Side-chain swaps in a nanobody against L-2,4-diaminobutyric acid acetyltransferase

The nanobody covers a patch of loops, helices and strands on L-2,4-diaminobutyric acid acetyltransferase from Anaerotignum, where hydrophobic side chains lie beside charged ones. All structures and binding outcomes here are computed, and none is measured.

Target: MMKGGNVLYIRPLEEGDIKTVREILAQGAPFVASYNNYIYWMLGKYFPSTCLVAEKNGQIIGYIGALLSMEKQKIFVWQIAVNSNERGQQIGRRLLENIMTAAKKMGIDELEIAIDDDNIICQCMVKKLVQDLEGTITEKEKYKDEGFRETVYCVFIGKNQ

Starting nanobody: EVQLQESGGGLVQAGGSLRLSCAASGSIFTRLLGGWYRQAPGKQREVVAVITLDGRPRYVDSVKGRFTISRDNAKNTVYLQMNSLKPEDTAVYYCNVVVDRGDVTEEWGKGTLVTVSS

Modelled complex:
């Protein structure tokens, strides 16, 4: 009876993951867009500490893409997406928790997270996670462009533990 | 417990129309995002359209202008009117609702097959 309990493994995005990541992002429409291979190749190459995949039983089932600001000591979470057959299992929450853990190791206490205004599930997941960690979340900025109506939230995980 | 029942699928010729219905049963069908998703053979499930509680719709580009999502809150039902159907629209169509019962949860129907012949 092996139980590694290895149901979910989170690791940096690798080039071989990109096709599957793009498929997962396409399942997140209209709230997220799936861009070309070059974007995800660049993200995996230059932001390996904050662009992560979730792997379950050898399959990529989730992705989080975040950018690290070197001068301002912030992390901007751009995209979170989970395979549509795996939703409701807190995979998106796990991905975001990994980014928050990485942020704390880097001495970063501020994250910005962009979420489509109609993506109620993602909004609620983020707000609940921040509440559970006794942090704060405020609206920083709204962005409207062709097909996107997003709010950028500013998140501080401000507590001594 | 919320249970979803899709209806209205079937076989139709290209250029034709179908209307899908998704009736929700249970006492907690309020404050919902309603949606329709589809899965074609060999492909991943994808969103087709979503509609907010206040009736504001969003569509994937491939169906804009052809499909219309709507809701009837008195009947706890979400509809998808599909016009100008193409063979590429062939898929199992799933109803999806987001409910708030203290926690926000997502519920799925079992699906209804739409086949568009050329």
């Amino acid at each position: 009876m092996m139980k590694g309990g290895n149901v979910l493994y989170i690791r940096p995005l690798e080039e071989g993951d990109i096709k599957t990541v793009r498929e997962i992002l396409a399942q997140g429409a209209p709230f997220v867009a799936s861009y070309n291979n070059y974007i995800y190749w660049m993200l995996g190459k230059y932001f390996p500490s904050t662009c992560l995949v979730a792997e379950k039983n050898g399959q990529i089932i989730g992705y989080i893409g975040a950018l690290l600001s070197m001068e301002k000591q912030k992390i901007f979470v751009w995209q979170i997406a989970v395979n549509s057959n795996e939703r409701g299992q807190q995979i998106g929450r796990r991905l975001l928790e990994n980014i928050m853990t990485a942020a704390k190791k880097m001495g970063i206490d501020e994250l910005e997270i962009a979420i489509d205004d109609d993506n109620i599930i993602c909004q609620c997941m983020v707000k609940k996670l921040v509440q559970d960690l006794e942090g704060t979340i405020t609206e920083k900025e709204k962005y409207k462009d062709e097909g996107f109506r997003e709010t950028v939230y500013c998140v501080f995980i401000g507590k001594n533990q | 417990e919320v249970q979803l029942q899709e209806s209205g699928g079937g076989l139709v010729q290209a250029g034709g129309s179908l209307r899908l219905s998704c009736a929700a049963s249970g006492s907690i069908f309020t404050r919902l995002l309603g949606g329709w998703y589809r899965q074609a053979p060999g492909k991943q499930r994808e969103v087709v359209a979503v509609i907010t509680l206040d009736g504001r719709p969003r569509y994937v580009d491939s169906v804009k202008g052809r499909f219309t999502i709507s809701r009837d809150n008195a009947k706890n039902t979400v509809y998808l009117q599909m016009n100008s159907l193409k063979p590429e629209d062939t898929a199992v169509y799933y109803c999806n609702v987001v409910v708030d019962r203290g926690d926000v949860t997502e519920e799925w129907g079992k699906g209804t097959l739409v086949t568009v012949s050329s």

Numbering is sequential along each chain and follows no antibody scheme. Swapped residues always belong to the nanobody, and the parent is the best design so far.

1. The swaps are arginine 58 to glycine (CDR2) and valine 104 to isoleucine (CDR3). Arg58 rests on the target's Pro30 and forms salt bridges with its Asp116 and Asp118; Val104 contacts the target's Cys124. There is reason to expect weaker binding. No reliable pose emerges, perhaps because nothing makes up for the lost salt bridges.

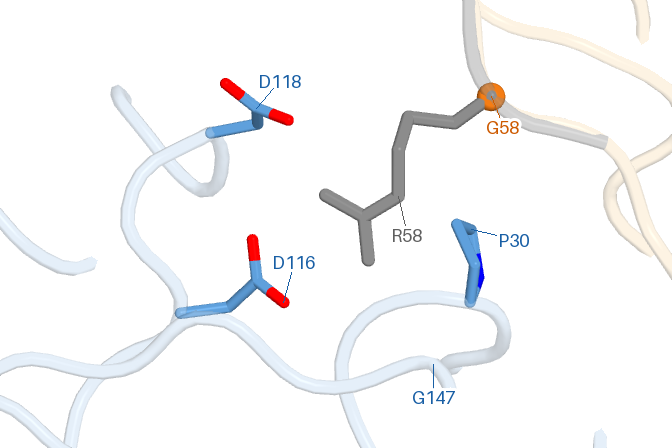
Arginine 58 to glycine, superposed near target Pro30, Asp116 and Asp118, with the old side chain gray, the new orange and the target blue. Throughout, dashed lines are the polar contacts of just the one model drawn; the text follows the consensus of the predictions, so the two can differ.

2. Valine 98 goes to isoleucine and glutamate 106 to tryptophan, both in CDR3. Val98 lies against target Ile121, and Glu106 pairs with target Arg87. The result is a far looser predicted binder, with no dependable placement. Tryptophan cannot supply the negative charge that complements Arg87, a plausible cost.

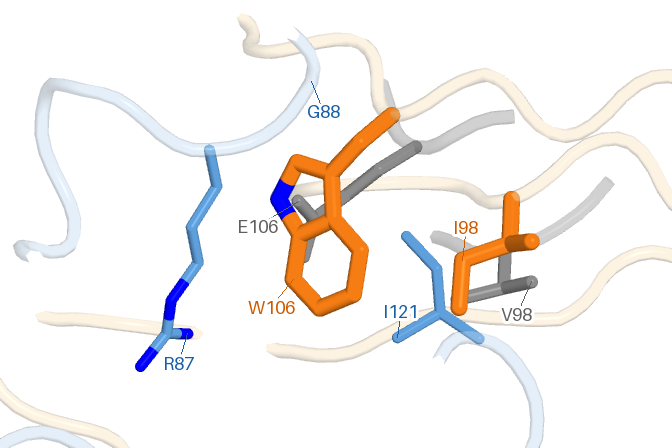
Glutamate 106 to tryptophan and valine 98 to isoleucine, with target Arg87 and Ile121.

3. This variant takes leucine 33 to phenylalanine (CDR1) and arginine 58 to lysine. Leu33 grazes target Phe31, Asp118 and Ile120, while Arg58 bridges the two aspartates. It is predicted to bind much worse than the parent, and its pose is unresolved. Keeping a positive charge at 58 is not enough here, though the added ring could be responsible.

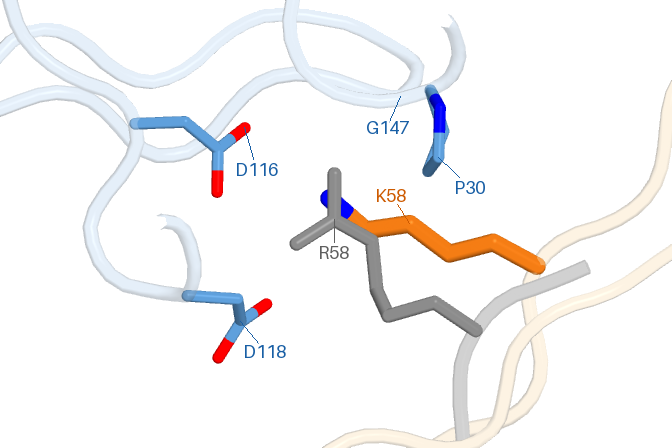
Arginine 58 to lysine, with target Pro30, Asp116 and Asp118.

4. The swaps are arginine 58 to asparagine, valine 98 to phenylalanine and glutamate 106 to valine. The old residues engage the target's aspartates, Ile121 and Arg87, respectively. Together the swaps are expected to weaken binding greatly. No trustworthy pose remains, possibly because salt bridges vanish at two sites at once.

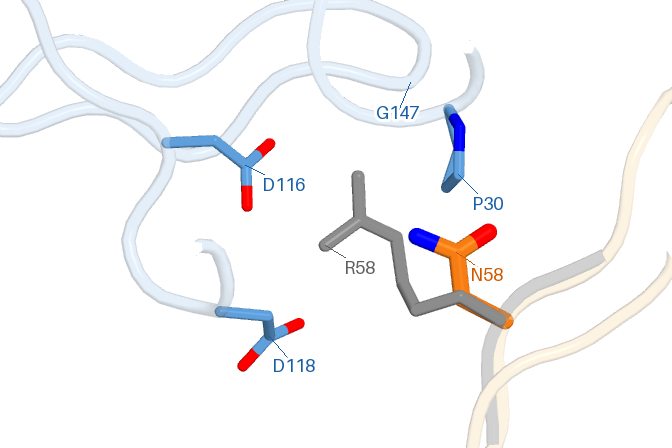
Arginine 58 to asparagine, superposed near target Pro30, Asp116 and Asp118.

5. In CDR2, valine 50 goes to isoleucine and arginine 58 to threonine. Val50 sits against target Phe31, beside Arg58's contact with target Pro30. In silico, affinity declines relative to the parent. The placement is uncertain; crowding at 50 and lost charge pairing are both candidate causes.

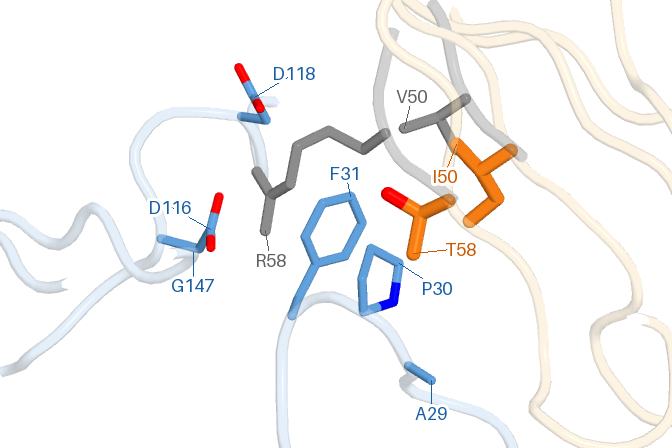
Arginine 58 to threonine and valine 50 to isoleucine, with target Pro30, Phe31, Asp116 and Asp118.

6. Next come arginine 56 to tyrosine (CDR2), valine 98 to isoleucine and valine 104 to tyrosine. Arg56 pairs with target Asp118 but lies near the like charge of target Arg149; the valines touch target Ile121 and Cys124. I'd call this a heavy loss for predicted binding. No firm pose appears, and any relief of repulsion may be outweighed by the missing salt bridge or added bulk.

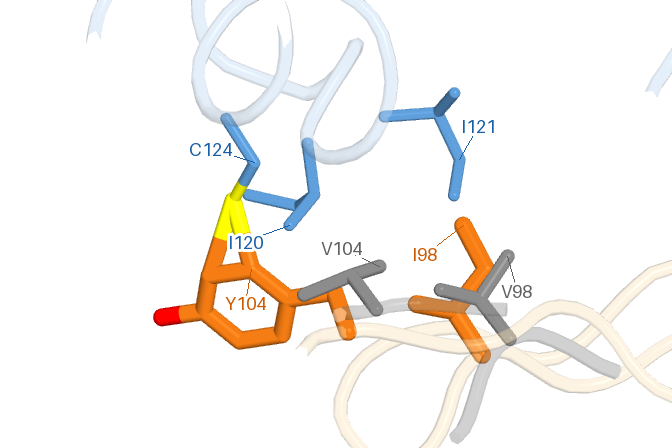
Valine 104 to tyrosine and valine 98 to isoleucine, with target Ile120, Ile121 and Cys124.

7. The variant combines valine 50 to leucine, arginine 58 to tyrosine and valine 98 to phenylalanine. The old side chains meet target Phe31, Pro30 and the aspartates, and Ile121, respectively. There is reason to expect much weaker binding. Without a credible pose, the contacts cannot show which swap is responsible.

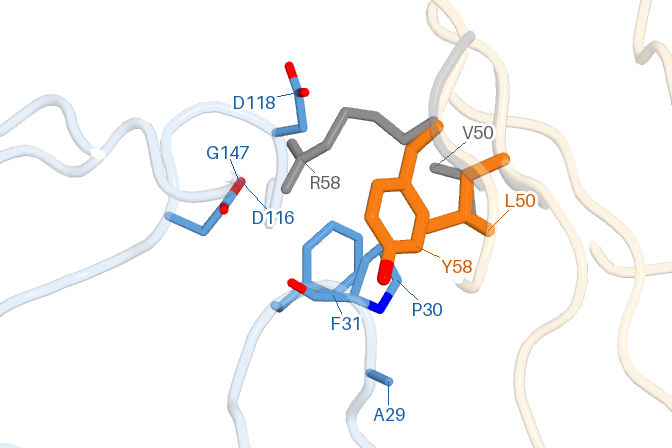
Arginine 58 to tyrosine and valine 50 to leucine, superposed near target Pro30, Phe31 and Asp118.

8. Here leucine 33 goes to phenylalanine, arginine 56 to proline and arginine 58 to glycine. Leu33 only brushes the target, whereas both arginines pair with its Asp118. The modelled binder is far looser than the parent and finds no clear placement. Removing both positive charges probably leaves the target's acidic patch poorly matched.

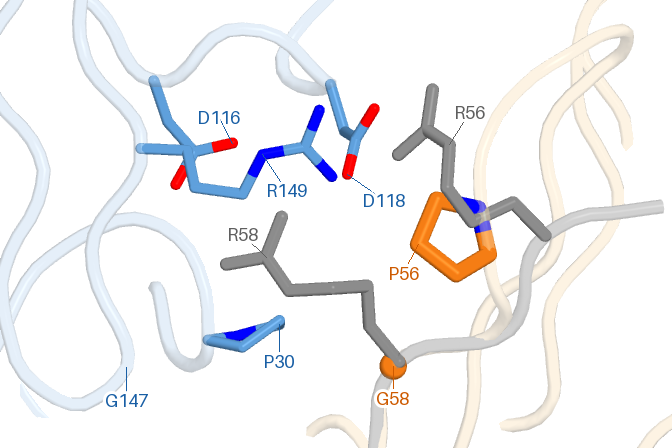
Arginine 58 to glycine and arginine 56 to proline, superposed near target Asp116, Asp118 and Arg149.

9. The swaps are aspartate 54 to serine (CDR2), arginine 58 to glycine and valine 104 to isoleucine. Asp54 has no lasting target contact, Arg58 bridges the target's aspartates, and Val104 touches its Cys124. The variant is a better predicted binder and becomes the parent, carrying all three swaps. In a shifted pose, Ser54 hydrogen-bonds to target Asp118, Gly58 skims target Ala29 and Pro30, and Ile104 reaches target Ile121 as well as Cys124. The nanobody's Leu33 settles on target Phe31. Only Ser54 separates this from variant 1, so it makes the difference in this background, probably by replacing a negative charge near the acidic patch with a hydrogen-bond donor.

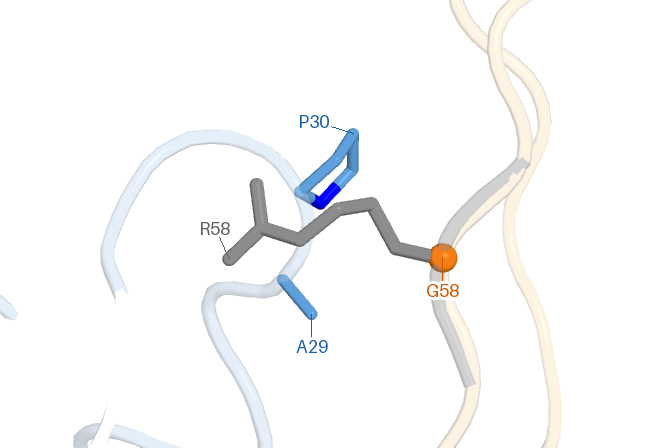
Arginine 58 to glycine, superposed near target Ala29 and Pro30.

10. Arginine 56 goes to glutamine and proline 57 to leucine. Arg56 now bridges both target Asp116 and Asp118 and leans on target Arg149; Pro57 lightly touches target Pro30. The pair is expected to weaken binding sharply, and no reliable pose results. Neutral glutamine cannot replace the salt bridges, and losing proline may loosen the loop.

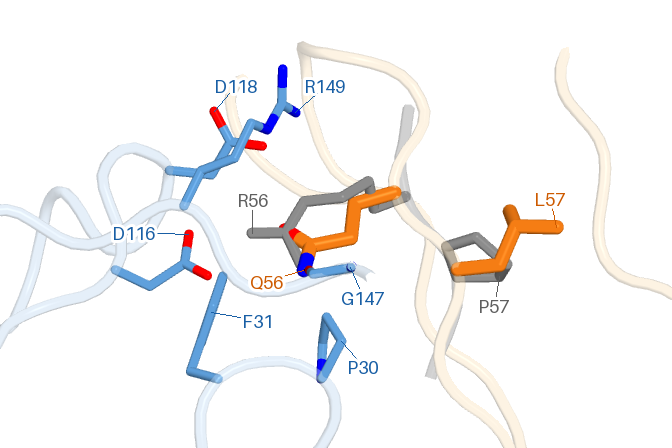
Arginine 56 to glutamine and proline 57 to leucine, with target Pro30, Asp116, Asp118 and Arg149.

11. The swaps are arginine 56 to asparagine and isoleucine 104 to leucine. Arg56 holds the target's aspartates, and Ile104 covers its Ile121 and Cys124. In silico, affinity falls far below the parent's, and the pose is undetermined. The swap at 104 keeps size and hydrophobicity, so the lost charge is the likelier cause.

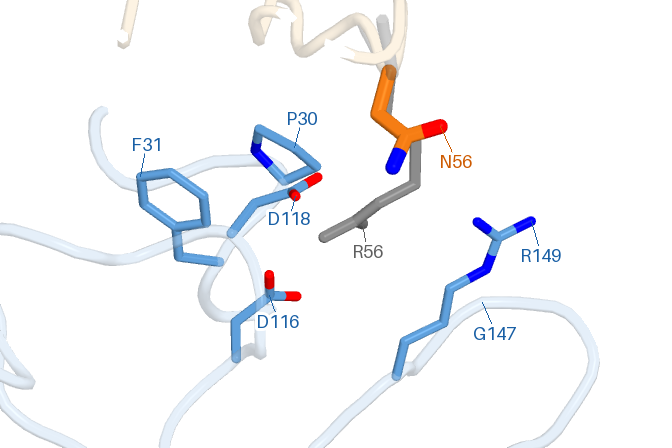
Arginine 56 to asparagine, superposed near target Asp116, Asp118 and Arg149.

12. This variant takes leucine 33 to methionine and glycine 58 to tyrosine. Leu33 rests on target Phe31, and Gly58 just reaches target Ala29 and Pro30. I'd call it a gain for predicted binding, and both swaps enter the parent. Met33 keeps the Phe31 contact, while Tyr58 lies against Ala29 and Pro30. The pose moves, bringing the nanobody's Val50 onto target Pro30 and Val98 onto target Ile120, while its Leu32 leaves Ile120. Better nonpolar packing may explain the gain, but neither swap is isolated.

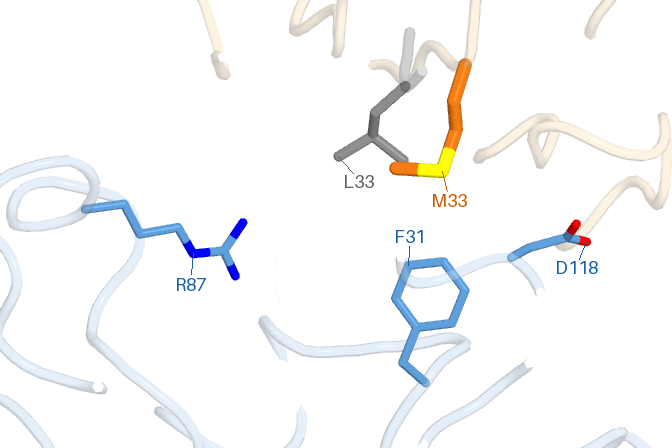
Leucine 33 to methionine, with target Phe31, Arg87 and Asp118.

13. The swaps are leucine 53 to arginine (CDR2), valine 98 to phenylalanine and glutamate 106 to tryptophan. Leu53 contacts target Asp118 and Ile120, Val98 touches target Ile120 and Ile121, and Glu106 pairs with target Arg87 while touching Ile121. There is reason to expect far weaker binding. No convincing pose forms; as in variants 2 and 4, the lost Arg87 salt bridge is a suspect.

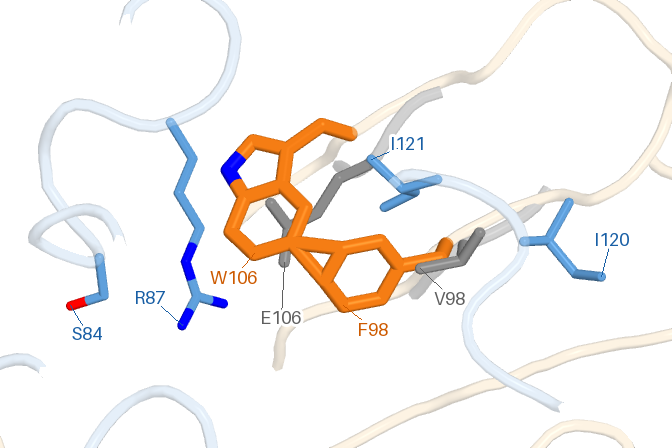
Glutamate 106 to tryptophan and valine 98 to phenylalanine, with target Arg87, Ile120 and Ile121.

14. Arginine 31 goes to isoleucine (CDR1), tyrosine 58 to glycine and valine 98 to phenylalanine. Arg31 has no steady partner, Tyr58 covers target Ala29 and Pro30, and Val98 meets target Ile120 and Ile121. The result is a tighter predicted binder, and all three swaps carry forward. Ile31 still has no steady partner and Gly58 makes only glancing contact, but Phe98 spans target Arg87 and Ile121. The pose shifts, returning the nanobody's Leu32 to target Ile120. An aromatic ring suits both an arginine's flat end and an aliphatic neighbor, although Phe98 cannot be credited alone. Its earlier, unfavorable appearances all coincide with lost salt bridges.

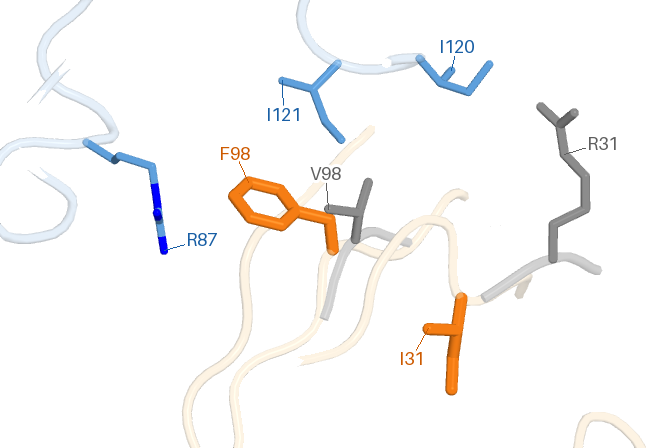
Valine 98 to phenylalanine and arginine 31 to isoleucine, with target Arg87, Ile120 and Ile121.

15. The swaps are valine 50 to tyrosine, threonine 52 to arginine (CDR2) and proline 57 to leucine. Val50 and Pro57 brush target Pro30; Thr52 nestles against target Pro30, Phe31 and Asp118, hydrogen-bonding to the last. The variant is predicted to bind much worse. Tyr50 touches Pro30, Leu57 has no stable contact, and Arg52 bonds to the Pro30 backbone and bridges both target aspartates. However, the pose shifts, and the nanobody loses hydrogen bonds from Tyr37 to target Arg87 and from its Arg45 backbone to target Asn85. The added bulk may displace more than the new salt bridges repay.

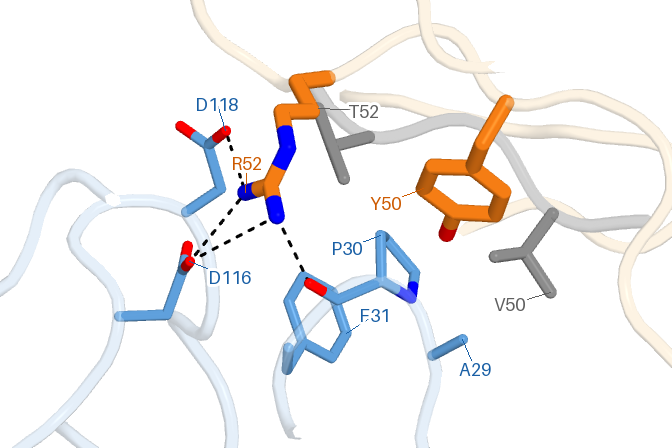
Threonine 52 to arginine and valine 50 to tyrosine, with target Pro30, Phe31, Asp116 and Asp118.

16. Here arginine 56 goes to valine, proline 57 to tryptophan and asparagine 96 to aspartate (CDR3). Arg56 bridges the target's aspartates, while Pro57 and Asn96 graze its Pro30 and Arg87, respectively. These swaps are expected to weaken binding severely, and the pose is unresolved. Any attraction between Asp96 and Arg87 apparently fails to offset the other changes.

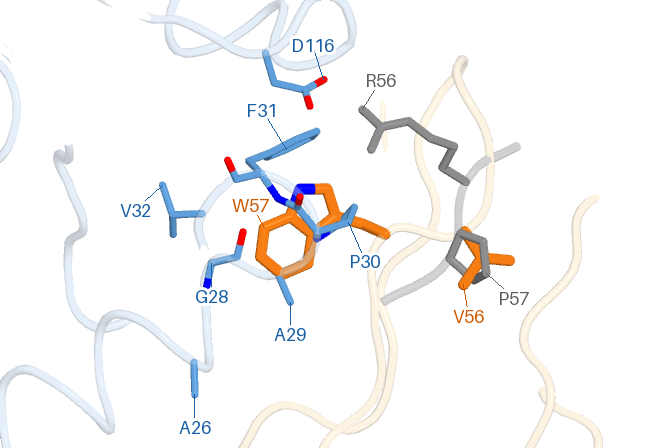
Proline 57 to tryptophan and arginine 56 to valine, superposed near target Pro30, Phe31 and Asp116.

17. The swaps are valine 50 to leucine and threonine 52 to isoleucine. Val50 skims target Ala29 and Pro30, and Thr52 fits against target Pro30 and Phe31 while bonding to target Asp118. In silico, affinity drops steeply, with no dependable placement. Isoleucine lacks threonine's hydroxyl, and both larger side chains may crowd the target's loop.

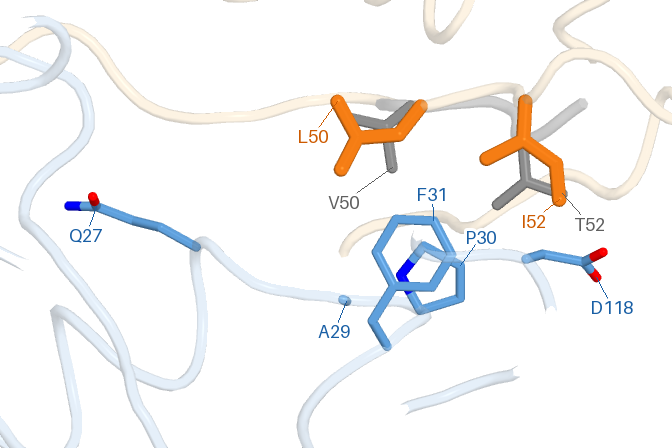
Threonine 52 to isoleucine and valine 50 to leucine, with target Ala29, Pro30, Phe31 and Asp118.

The best design is variant 14, predicted to bind far better than the start, with a confidently modelled interface. It differs from the start by Ile31, Met33, Ser54, Gly58, Phe98 and Ile104.

Final nanobody: EVQLQESGGGLVQAGGSLRLSCAASGSIFTILMGGWYRQAPGKQREVVAVITLSGRPGYVDSVKGRFTISRDNAKNTVYLQMNSLKPEDTAVYYCNVFVDRGDITEEWGKGTLVTVSS

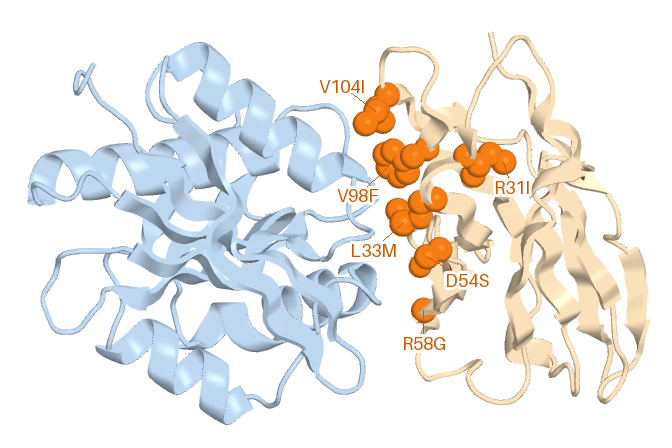
The final complex, with the target pale blue, the nanobody pale orange and the changed side chains as orange spheres.

At the target's Asp116 and Asp118, the predictions favor a positive Arg56 supported by small hydroxyl side chains, Thr52 and Ser54. Position 58 can do without arginine once Ser54 is present. At the target's Arg87, they favor a negative Glu106, a hydrogen bond from framework Tyr37 and the ring of Phe98. Nonpolar side chains suit the rest: Met33 on target Phe31, Leu32 on target Ile120, and Phe98 and Ile104 over target Ile121, with Ile104 also reaching Cys124. Framework Arg45 and Val47 add contacts with target Asn85 and Gln27.

The predictions disfavor an acid at 54, replacing Arg56, Pro57 or Glu106, and enlarging Val50 or Thr52. Only the first is isolated by a direct comparison; the others rest on variants with several swaps.